The binder covers a patch of bacterial GTP cyclohydrolase with a mixed surface. At one side, a polar helix ends in a glycine-containing loop. Nearby, acidic side chains flank an exposed isoleucine, and the end of the chain offers two phenylalanines, lysines and a terminal leucine. The binder is a helical miniprotein of 66 residues that meets this patch mainly with its first and third helices.

Target sequence: MFIISLTYKTSLENVERFIPEHNDFLEKHYQSGNFIASGRKEPRTGGIILADAISKKEVEEIIQEDPFYIHQVADYTITEFIPSKYNEHFKFFIKNL

Starting binder sequence: SSEAIRRLIKYLRGLYYRLLTGKLTKEEVAAKFTAALEEAKKNGVITEEDVEENIEFREEMLAAAN

Backbone model:
């Protein structure tokens, strides 16, 4: 499972210009089951995406689709972790067969 | 293969997202979920035991979506 950390490198005004396209990118990957959760950092320096992918390489390929990547709005950091513990109600998002 | 299993899991997660966001009905999700498990079993990706466990998971998922 992966944590994708976005850090904005442009003004918030420029970030907001691309939010609609970025939201369409997020929606595509929620519908495919690649994305589990996402949200704005506090303070608003960027965002976080919780993703499930086959490999880090697949995550890198997904990032390249993001309008924030394409338009140089943000820098990306990828962290992989193994969800060995989780709340029982979260099992519908992280269960492996 | 582990890749085929992971693709199946992501597909099933996508069904749950579409259920919760109102894009699919419970009946549509139930049908699509079972069909995906049966196809994966037929193709040797998962076992009959995996199907049984994931049918139980499906029932819990549909109940939680109320």

Nothing here is measured in a lab: the structures are computed, and each effect is judged from how a prediction model rates the interface. Each mutant is made from, and compared with, the parent sequence, meaning the best design so far. Residues belong to the binder unless marked as the target's.

What happens with isoleucine in place of Lys10 and leucine in place of Ala64?

Prediction: The pair is predicted to boost binding greatly. In helix 1, Lys10 hydrogen-bonds to the target's Asn34 and forms a salt bridge with its Glu58. Ile10 gives up both bonds but covers more loop surface, touching target Gly33, Asn34, Asp52 and Ala53, while Arg7 takes over the salt bridge. In helix 3, Leu64 loses alanine's contact with target Phe92. Broader packing with the charge pairing preserved may explain the gain, though neither mutation is tested alone. Both enter the parent sequence.

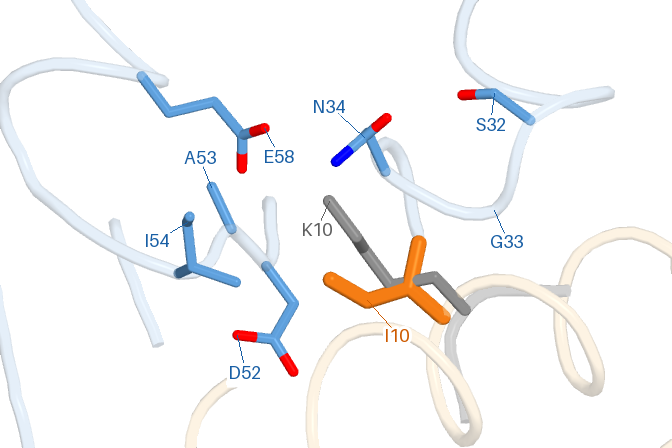
Isoleucine (orange) in place of Lys10 (gray), with target residues including Gly33, Asn34, Asp52, Ala53 and Glu58 in blue. The close-ups each come from a single predicted structure, whose polar contacts are dashed; the text follows the consensus of the predictions, so the two can differ.

How does valine in place of Phe57 fare?

Prediction: It is predicted to be harmless. The helix 3 phenylalanine lies against target Lys91 and Phe92, and the smaller valine still reaches Phe92, which may be enough. With no clear gain, the parent sequence stays.

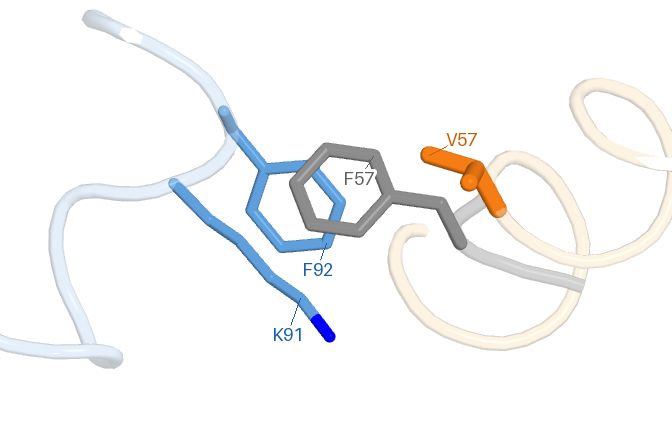
Valine in place of Phe57, beside target Lys91 and Phe92.

What about valine in place of Arg13 together with phenylalanine in place of Tyr17?

Prediction: Predicted binding is far weaker. These helix 1 residues both make polar bonds. Arg13 pairs with target Asp52 and hydrogen-bonds to the backbone of target Phe92 and Phe93. Tyr17 hydrogen-bonds to target Glu27 and rests against target Tyr30 and Gln31. Neither new side chain can form such bonds, and the mutant cannot be placed reliably on the target. The loss cannot be divided between the mutations, and both are dropped.

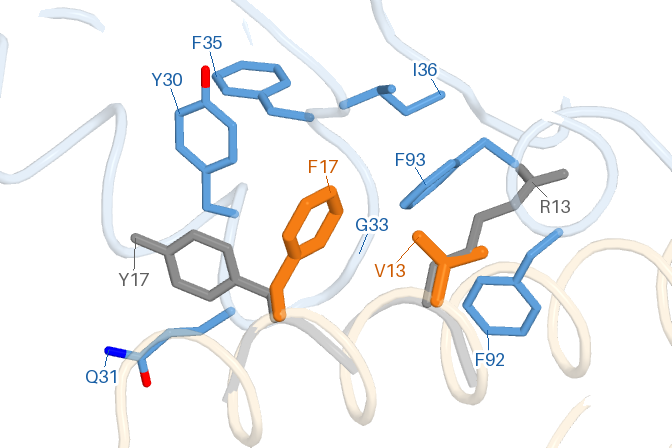
Valine in place of Arg13 and phenylalanine in place of Tyr17, overlaid on the parent's pose near target Tyr30, Gln31, Phe92 and Phe93.

Does isoleucine in place of Asp50 change anything?

Prediction: Predicted binding is about the same. Asp50, in helix 3, has no lasting contact with the target, whereas isoleucine reaches its Leu97. Meanwhile Tyr16 loses target Phe93, and Phe57 and Glu60 lose target Lys91. The gain and losses may cancel, and the mutation is not kept.

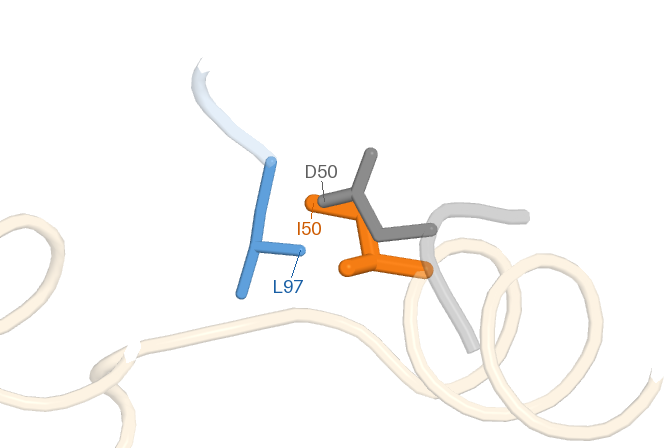
Isoleucine in place of Asp50, with target Leu97.

What follows from asparagine in place of Tyr17?

Prediction: This is predicted to be severely damaging, and Tyr17 stays. No dependable bound arrangement emerges. Asparagine can form hydrogen bonds, but it is probably too short to reach target Glu27, and it has no ring to lay against target Tyr30 and Gln31.

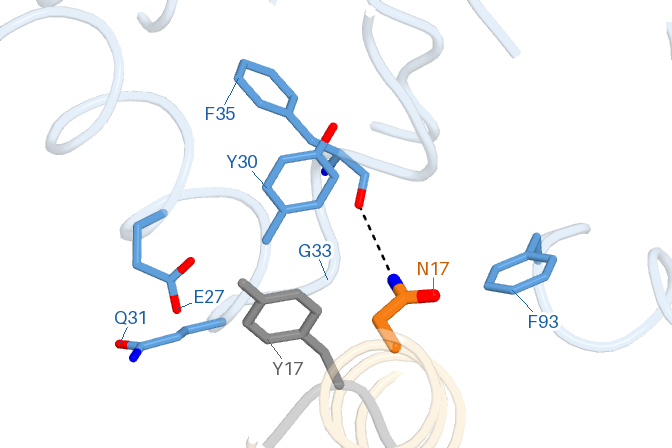
Asparagine in place of Tyr17, near target Glu27, Tyr30 and Gln31.

How does the binder respond to leucine in place of Arg6 and histidine in place of Gly14?

Prediction: Together they are predicted to diminish binding sharply. Arg6, in helix 1, forms a salt bridge with target Asp52 and a hydrogen bond to the backbone of target Ala53, neither of which leucine's side chain can make. Gly14 grazes the target from Tyr30 to Gly33, where a histidine may not fit. Either change could explain why the model finds no convincing complex, and neither is kept.

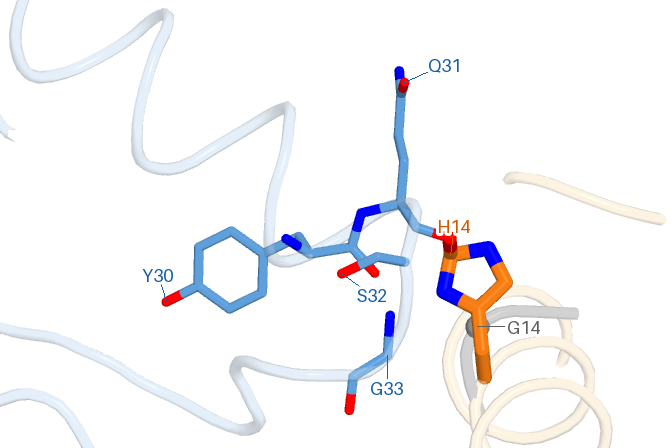
Histidine in place of Gly14, with target Tyr30, Gln31, Ser32 and Gly33.

What comes of tyrosine in place of Leu8 and phenylalanine in place of Asp50?

Prediction: The pair is predicted to be tolerated. Leu8, in helix 1, touches target Leu97, but neither new ring settles against the target. Ile9, Tyr16 and Phe57 also lose touch with target Asn96, Phe93 and Lys91, respectively, which suggests that these contacts are dispensable. The parent sequence is unchanged.

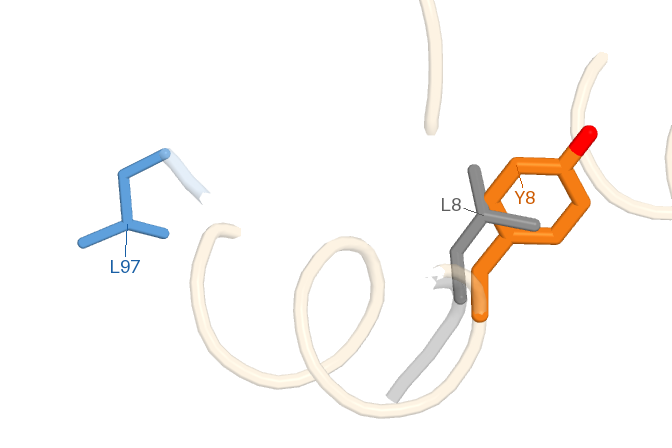
Tyrosine in place of Leu8, with target Leu97.

What does tyrosine in place of Arg13 do?

Prediction: It is predicted to be very harmful and is discarded. The binder's position on the target becomes uncertain. A ring might seem suited to target Phe92 and Phe93, but tyrosine has no positive charge for target Asp52 and probably cannot reproduce arginine's hydrogen bonds to the backbone.

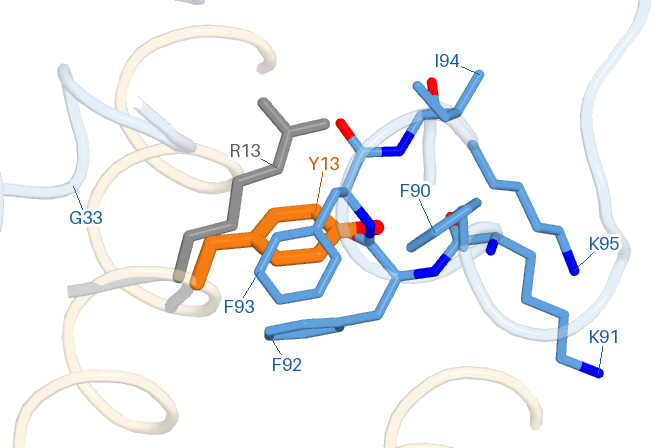
Tyrosine in place of Arg13, overlaid on the parent's pose near target Gly33, Phe92, Phe93 and Lys95.

How do isoleucine in place of Leu12 and glutamine in place of Lys23 fare?

Prediction: They are predicted to be harmless, without a clear gain. Leu12, in helix 1, only brushes target Phe92, and isoleucine makes no steady contact. In the following loop, Gln23 keeps lysine's contact with target Gln31 and adds hydrogen bonds to it and to target Glu27. Glu60 and Leu64 also meet target Phe92. Hydrogen bonds at an interface's rim may earn little because water competes for them. Neither mutation is kept.

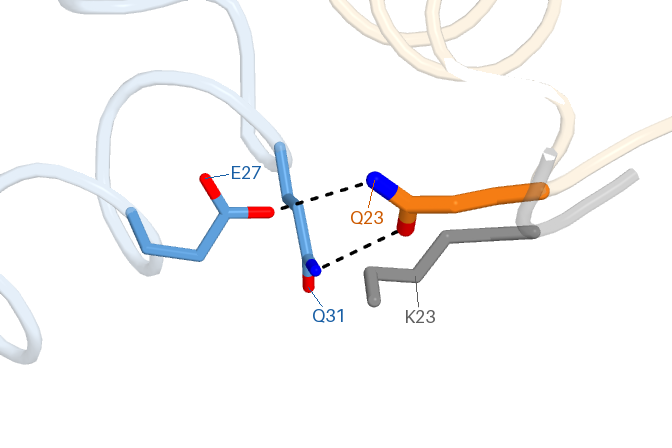
Glutamine in place of Lys23, beside target Glu27 and Gln31.

What is the effect of tyrosine in place of Ile9?

Prediction: Predicted binding hardly moves, so Ile9 stays. This helix 1 isoleucine lies against target Asn96 and Leu97. Tyrosine hydrogen-bonds to the former and leaves the latter. Elsewhere Glu60 and Leu64 gain target Phe92, while Tyr16 and Phe57 shed contacts, in what looks like an even trade.

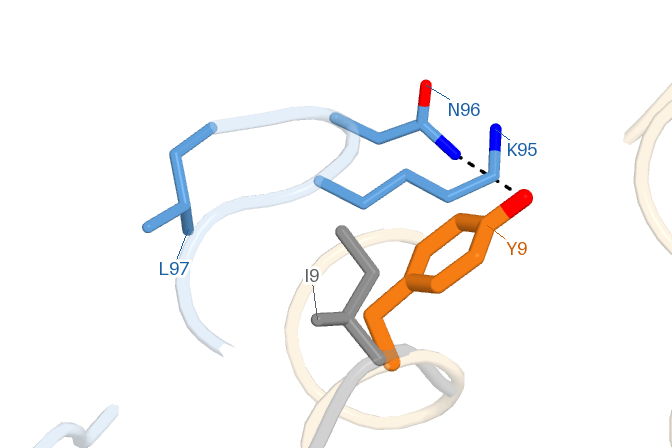
Tyrosine in place of Ile9, with target Lys95, Asn96 and Leu97.

And lysine in place of Arg13?

Prediction: Predicted binding is much weaker, and the mutant is set aside. Although the charge is preserved, no trustworthy complex is modelled. The likely reason is geometry: arginine's flat guanidinium group donates hydrogen bonds in several directions, linking the target's Asp52 and backbone in a way that lysine's single amine cannot easily match.

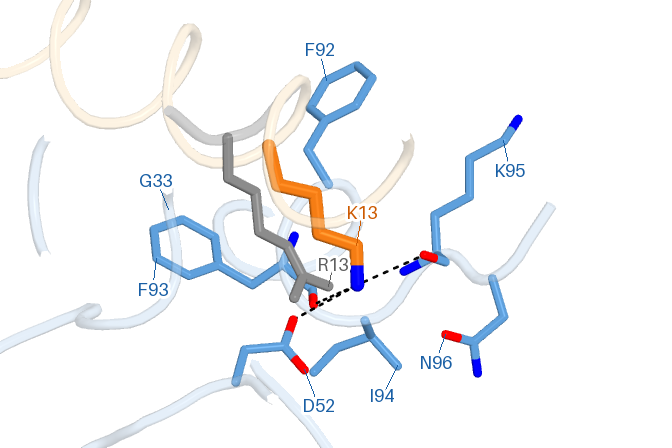
Lysine in place of Arg13, near target Asp52, Phe92 and Phe93.

What happens with isoleucine in place of Tyr17?

Prediction: The mutation is predicted to diminish binding greatly and is dropped. The model cannot settle on where the binder sits. Isoleucine offers neither a hydroxyl for target Glu27 nor a flat ring for target Tyr30 and Gln31. Taken with the asparagine mutant, this suggests that neither greasiness nor polarity alone is sufficient here.

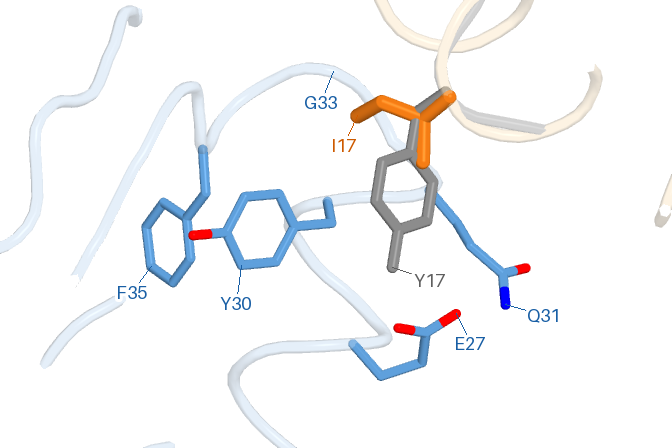
Isoleucine in place of Tyr17, overlaid on the parent's pose near target Glu27, Tyr30 and Gln31.

What about methionine in place of Arg6 with phenylalanine in place of Tyr16?

Prediction: The combination is predicted to be harmful. Met6 still touches target Ile54 but loses the salt bridge to target Asp52 and the bond to the backbone of target Ala53. Further along helix 1, Phe16 keeps target Phe92 and loses target Phe93. That last contact also vanishes in harmless mutants, so the missing arginine is the likelier cause, although this mutant cannot prove it. Both mutations are dropped.

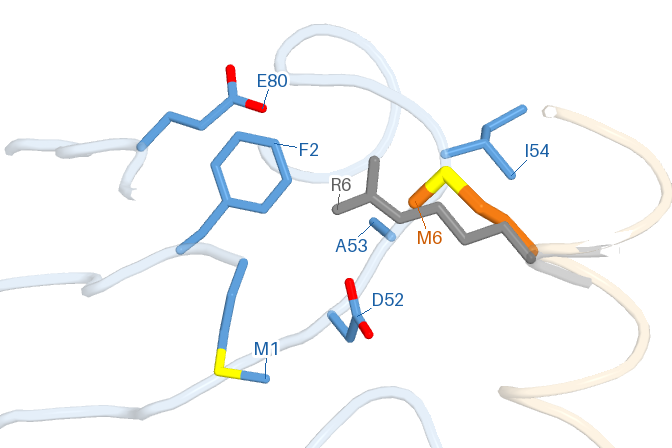
Methionine in place of Arg6, near target Asp52, Ala53 and Ile54.

How does glutamate in place of Ile9 turn out?

Prediction: It is predicted to be tolerated, leaving the parent sequence as it is. Glutamate keeps isoleucine's contacts with target Asn96 and Leu97, and the residue now hydrogen-bonds to both. Lys23 gains a salt bridge to target Glu27, and Glu60 and Leu64 reach target Phe92. The cost of drawing a charge out of water may offset these additions.

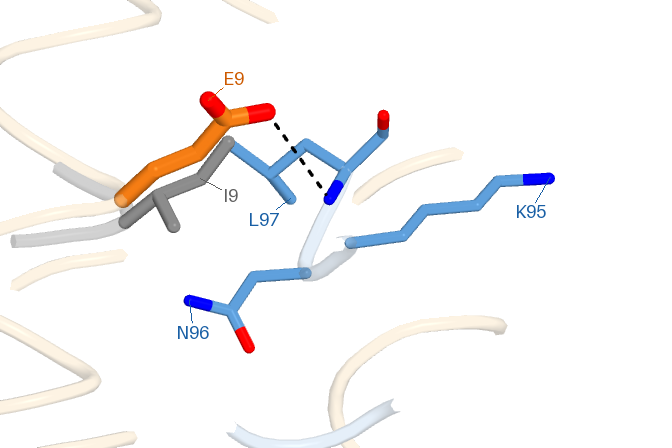
Glutamate in place of Ile9, with target Lys95, Asn96 and Leu97.

What does alanine in place of Lys23 do?

Prediction: Predicted binding is essentially unchanged. Shortening this loop side chain removes its contact with target Gln31. Since neither adding bonds nor removing contact here has much effect, the position appears peripheral. Lys23 stays.

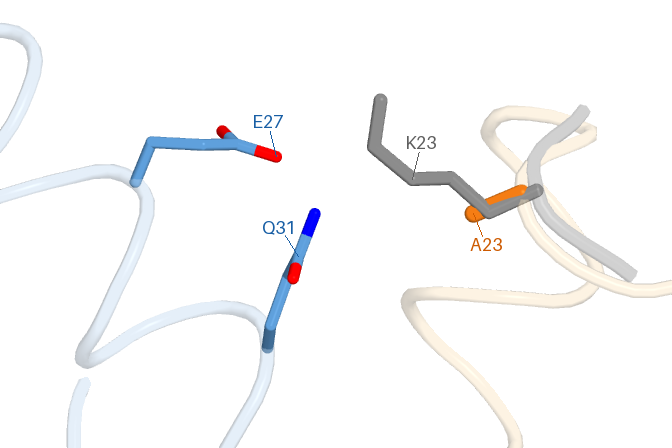
Alanine in place of Lys23, with target Glu27 and Gln31.

Does methionine in place of Arg58 change anything?

Prediction: It is predicted to be helpful and joins the parent sequence. Neither side chain at this helix 3 position makes steady contact with the target. Elsewhere, Glu60 and Leu64 gain target Phe92 as Tyr16 loses it, and Ile9 shifts from target Asn96 and Leu97 to target Lys95. Similar shifts occur in neutral mutants, so the contacts do not explain the gain.

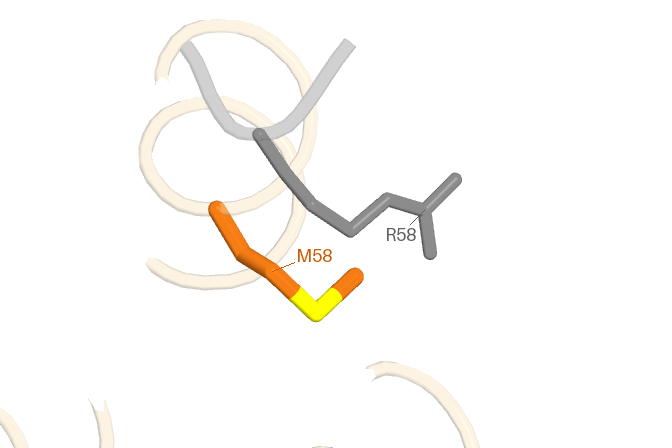
Methionine in place of Arg58, with no target residue near enough to be drawn.

What follows from methionine in place of Arg13 and tyrosine in place of Arg18?

Prediction: The pair is predicted to be highly damaging and is discarded. No reliable placement is found. Arg18, in helix 1, only skims target Gln31, whereas Arg13 holds the target's Asp52 and backbone through bonds that methionine cannot supply. The result fits the other Arg13 mutants, though Tyr18 may contribute.

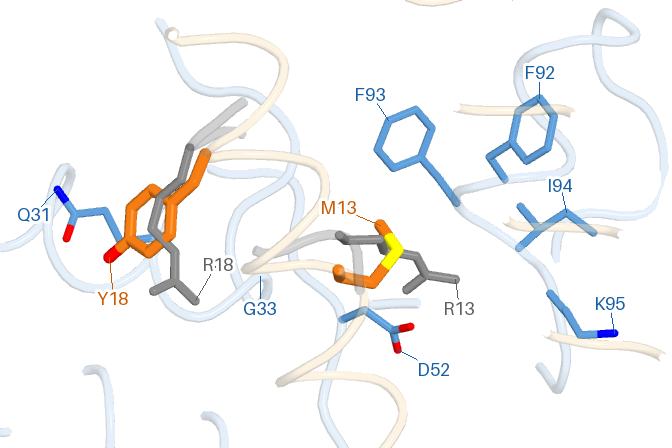
Methionine in place of Arg13 and tyrosine in place of Arg18, near target Gln31, Asp52, Phe92 and Phe93.

How does threonine in place of Asn54 fare?

Prediction: Predicted binding is stronger, and the mutation is carried forward. Asn54, in helix 3, has only a glancing contact with target Lys95, while threonine sits against target Leu97, plausibly helped by its methyl group. Ile9 regains target Leu97 and Tyr16 regains target Phe93. Arg13 now hydrogen-bonds to the backbone of target Lys95, which Ile9 and Phe57 no longer touch. The target's tail may simply be better seated.

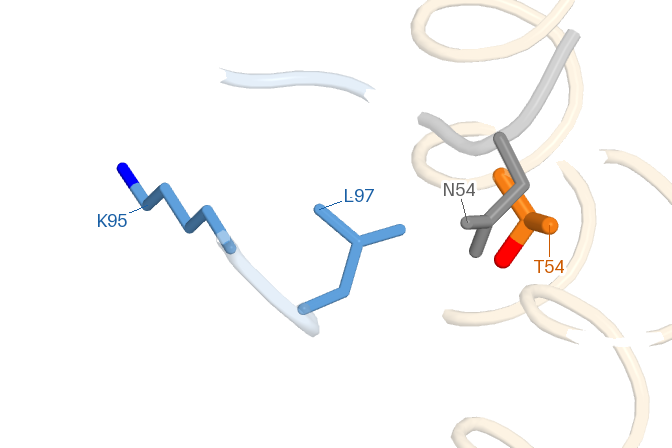
Threonine in place of Asn54, with target Lys95 and Leu97.

What is the effect of tryptophan in place of Arg7?

Prediction: It is predicted to diminish binding greatly, and Arg7 stays. Both side chains reach from helix 1 to target Ile54, but only arginine forms a salt bridge with target Glu58. Losing that charge pair is the likely cause, perhaps compounded by the ring's bulk.

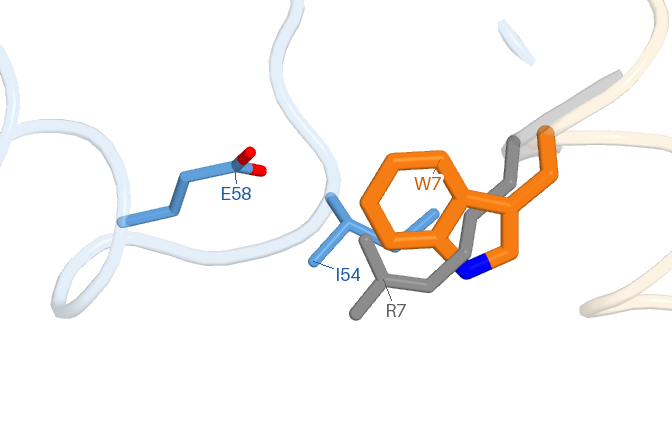
Tryptophan in place of Arg7, beside target Ile54 and Glu58.

The best design overall carries isoleucine in place of Lys10, threonine in place of Asn54, methionine in place of Arg58 and leucine in place of Ala64. Its interface is modelled with confidence, and its predicted binding is far stronger than that of the starting design.

Final binder sequence: SSEAIRRLIIYLRGLYYRLLTGKLTKEEVAAKFTAALEEAKKNGVITEEDVEETIEFMEEMLALAN

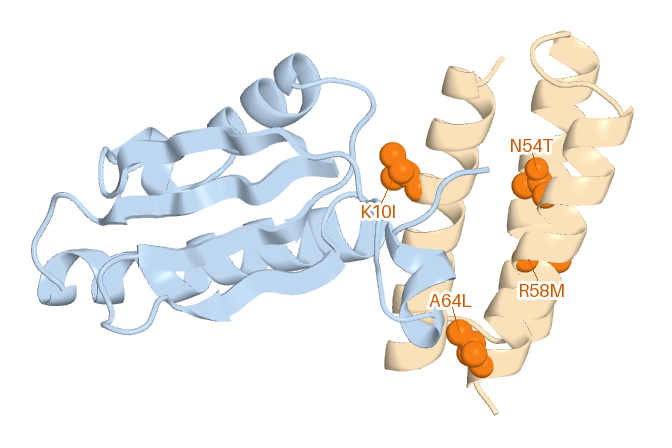
The whole final complex, with the target in pale blue, the binder in pale orange and the side chains that differ from the start as orange spheres.

Against this target, the predictions favor a first helix with well-placed polar anchors. Position 13 calls for arginine, which joins the target's Asp52 to the backbone near its chain end, and even lysine does not substitute. Position 17 favors tyrosine, with its hydroxyl on target Glu27 and its ring against target Tyr30 and Gln31. Arginine is also favored at position 7, opposite target Glu58, and probably at position 6, opposite target Asp52, although Arg6 is only changed in double mutants.

Around these anchors, the predictions favor largely nonpolar packing: isoleucine at position 10 against the target's loops, introduced together with leucine at 64, threonine at 54 beside target Leu97, and a hydrophobic face on helix 3, formed by positions 57, 61 and 64, over target Phe92. Methionine at 58 is favored without any steady contact of its own. Positions 8, 9, 12, 23, 50 and 57 accept the changes tried, and extra contacts there bring no predicted gain. The changes to avoid are those that trade an anchor's salt bridge or hydrogen bonds for hydrophobic bulk or a shorter polar side chain, and possibly those that crowd the target with a large residue at position 14.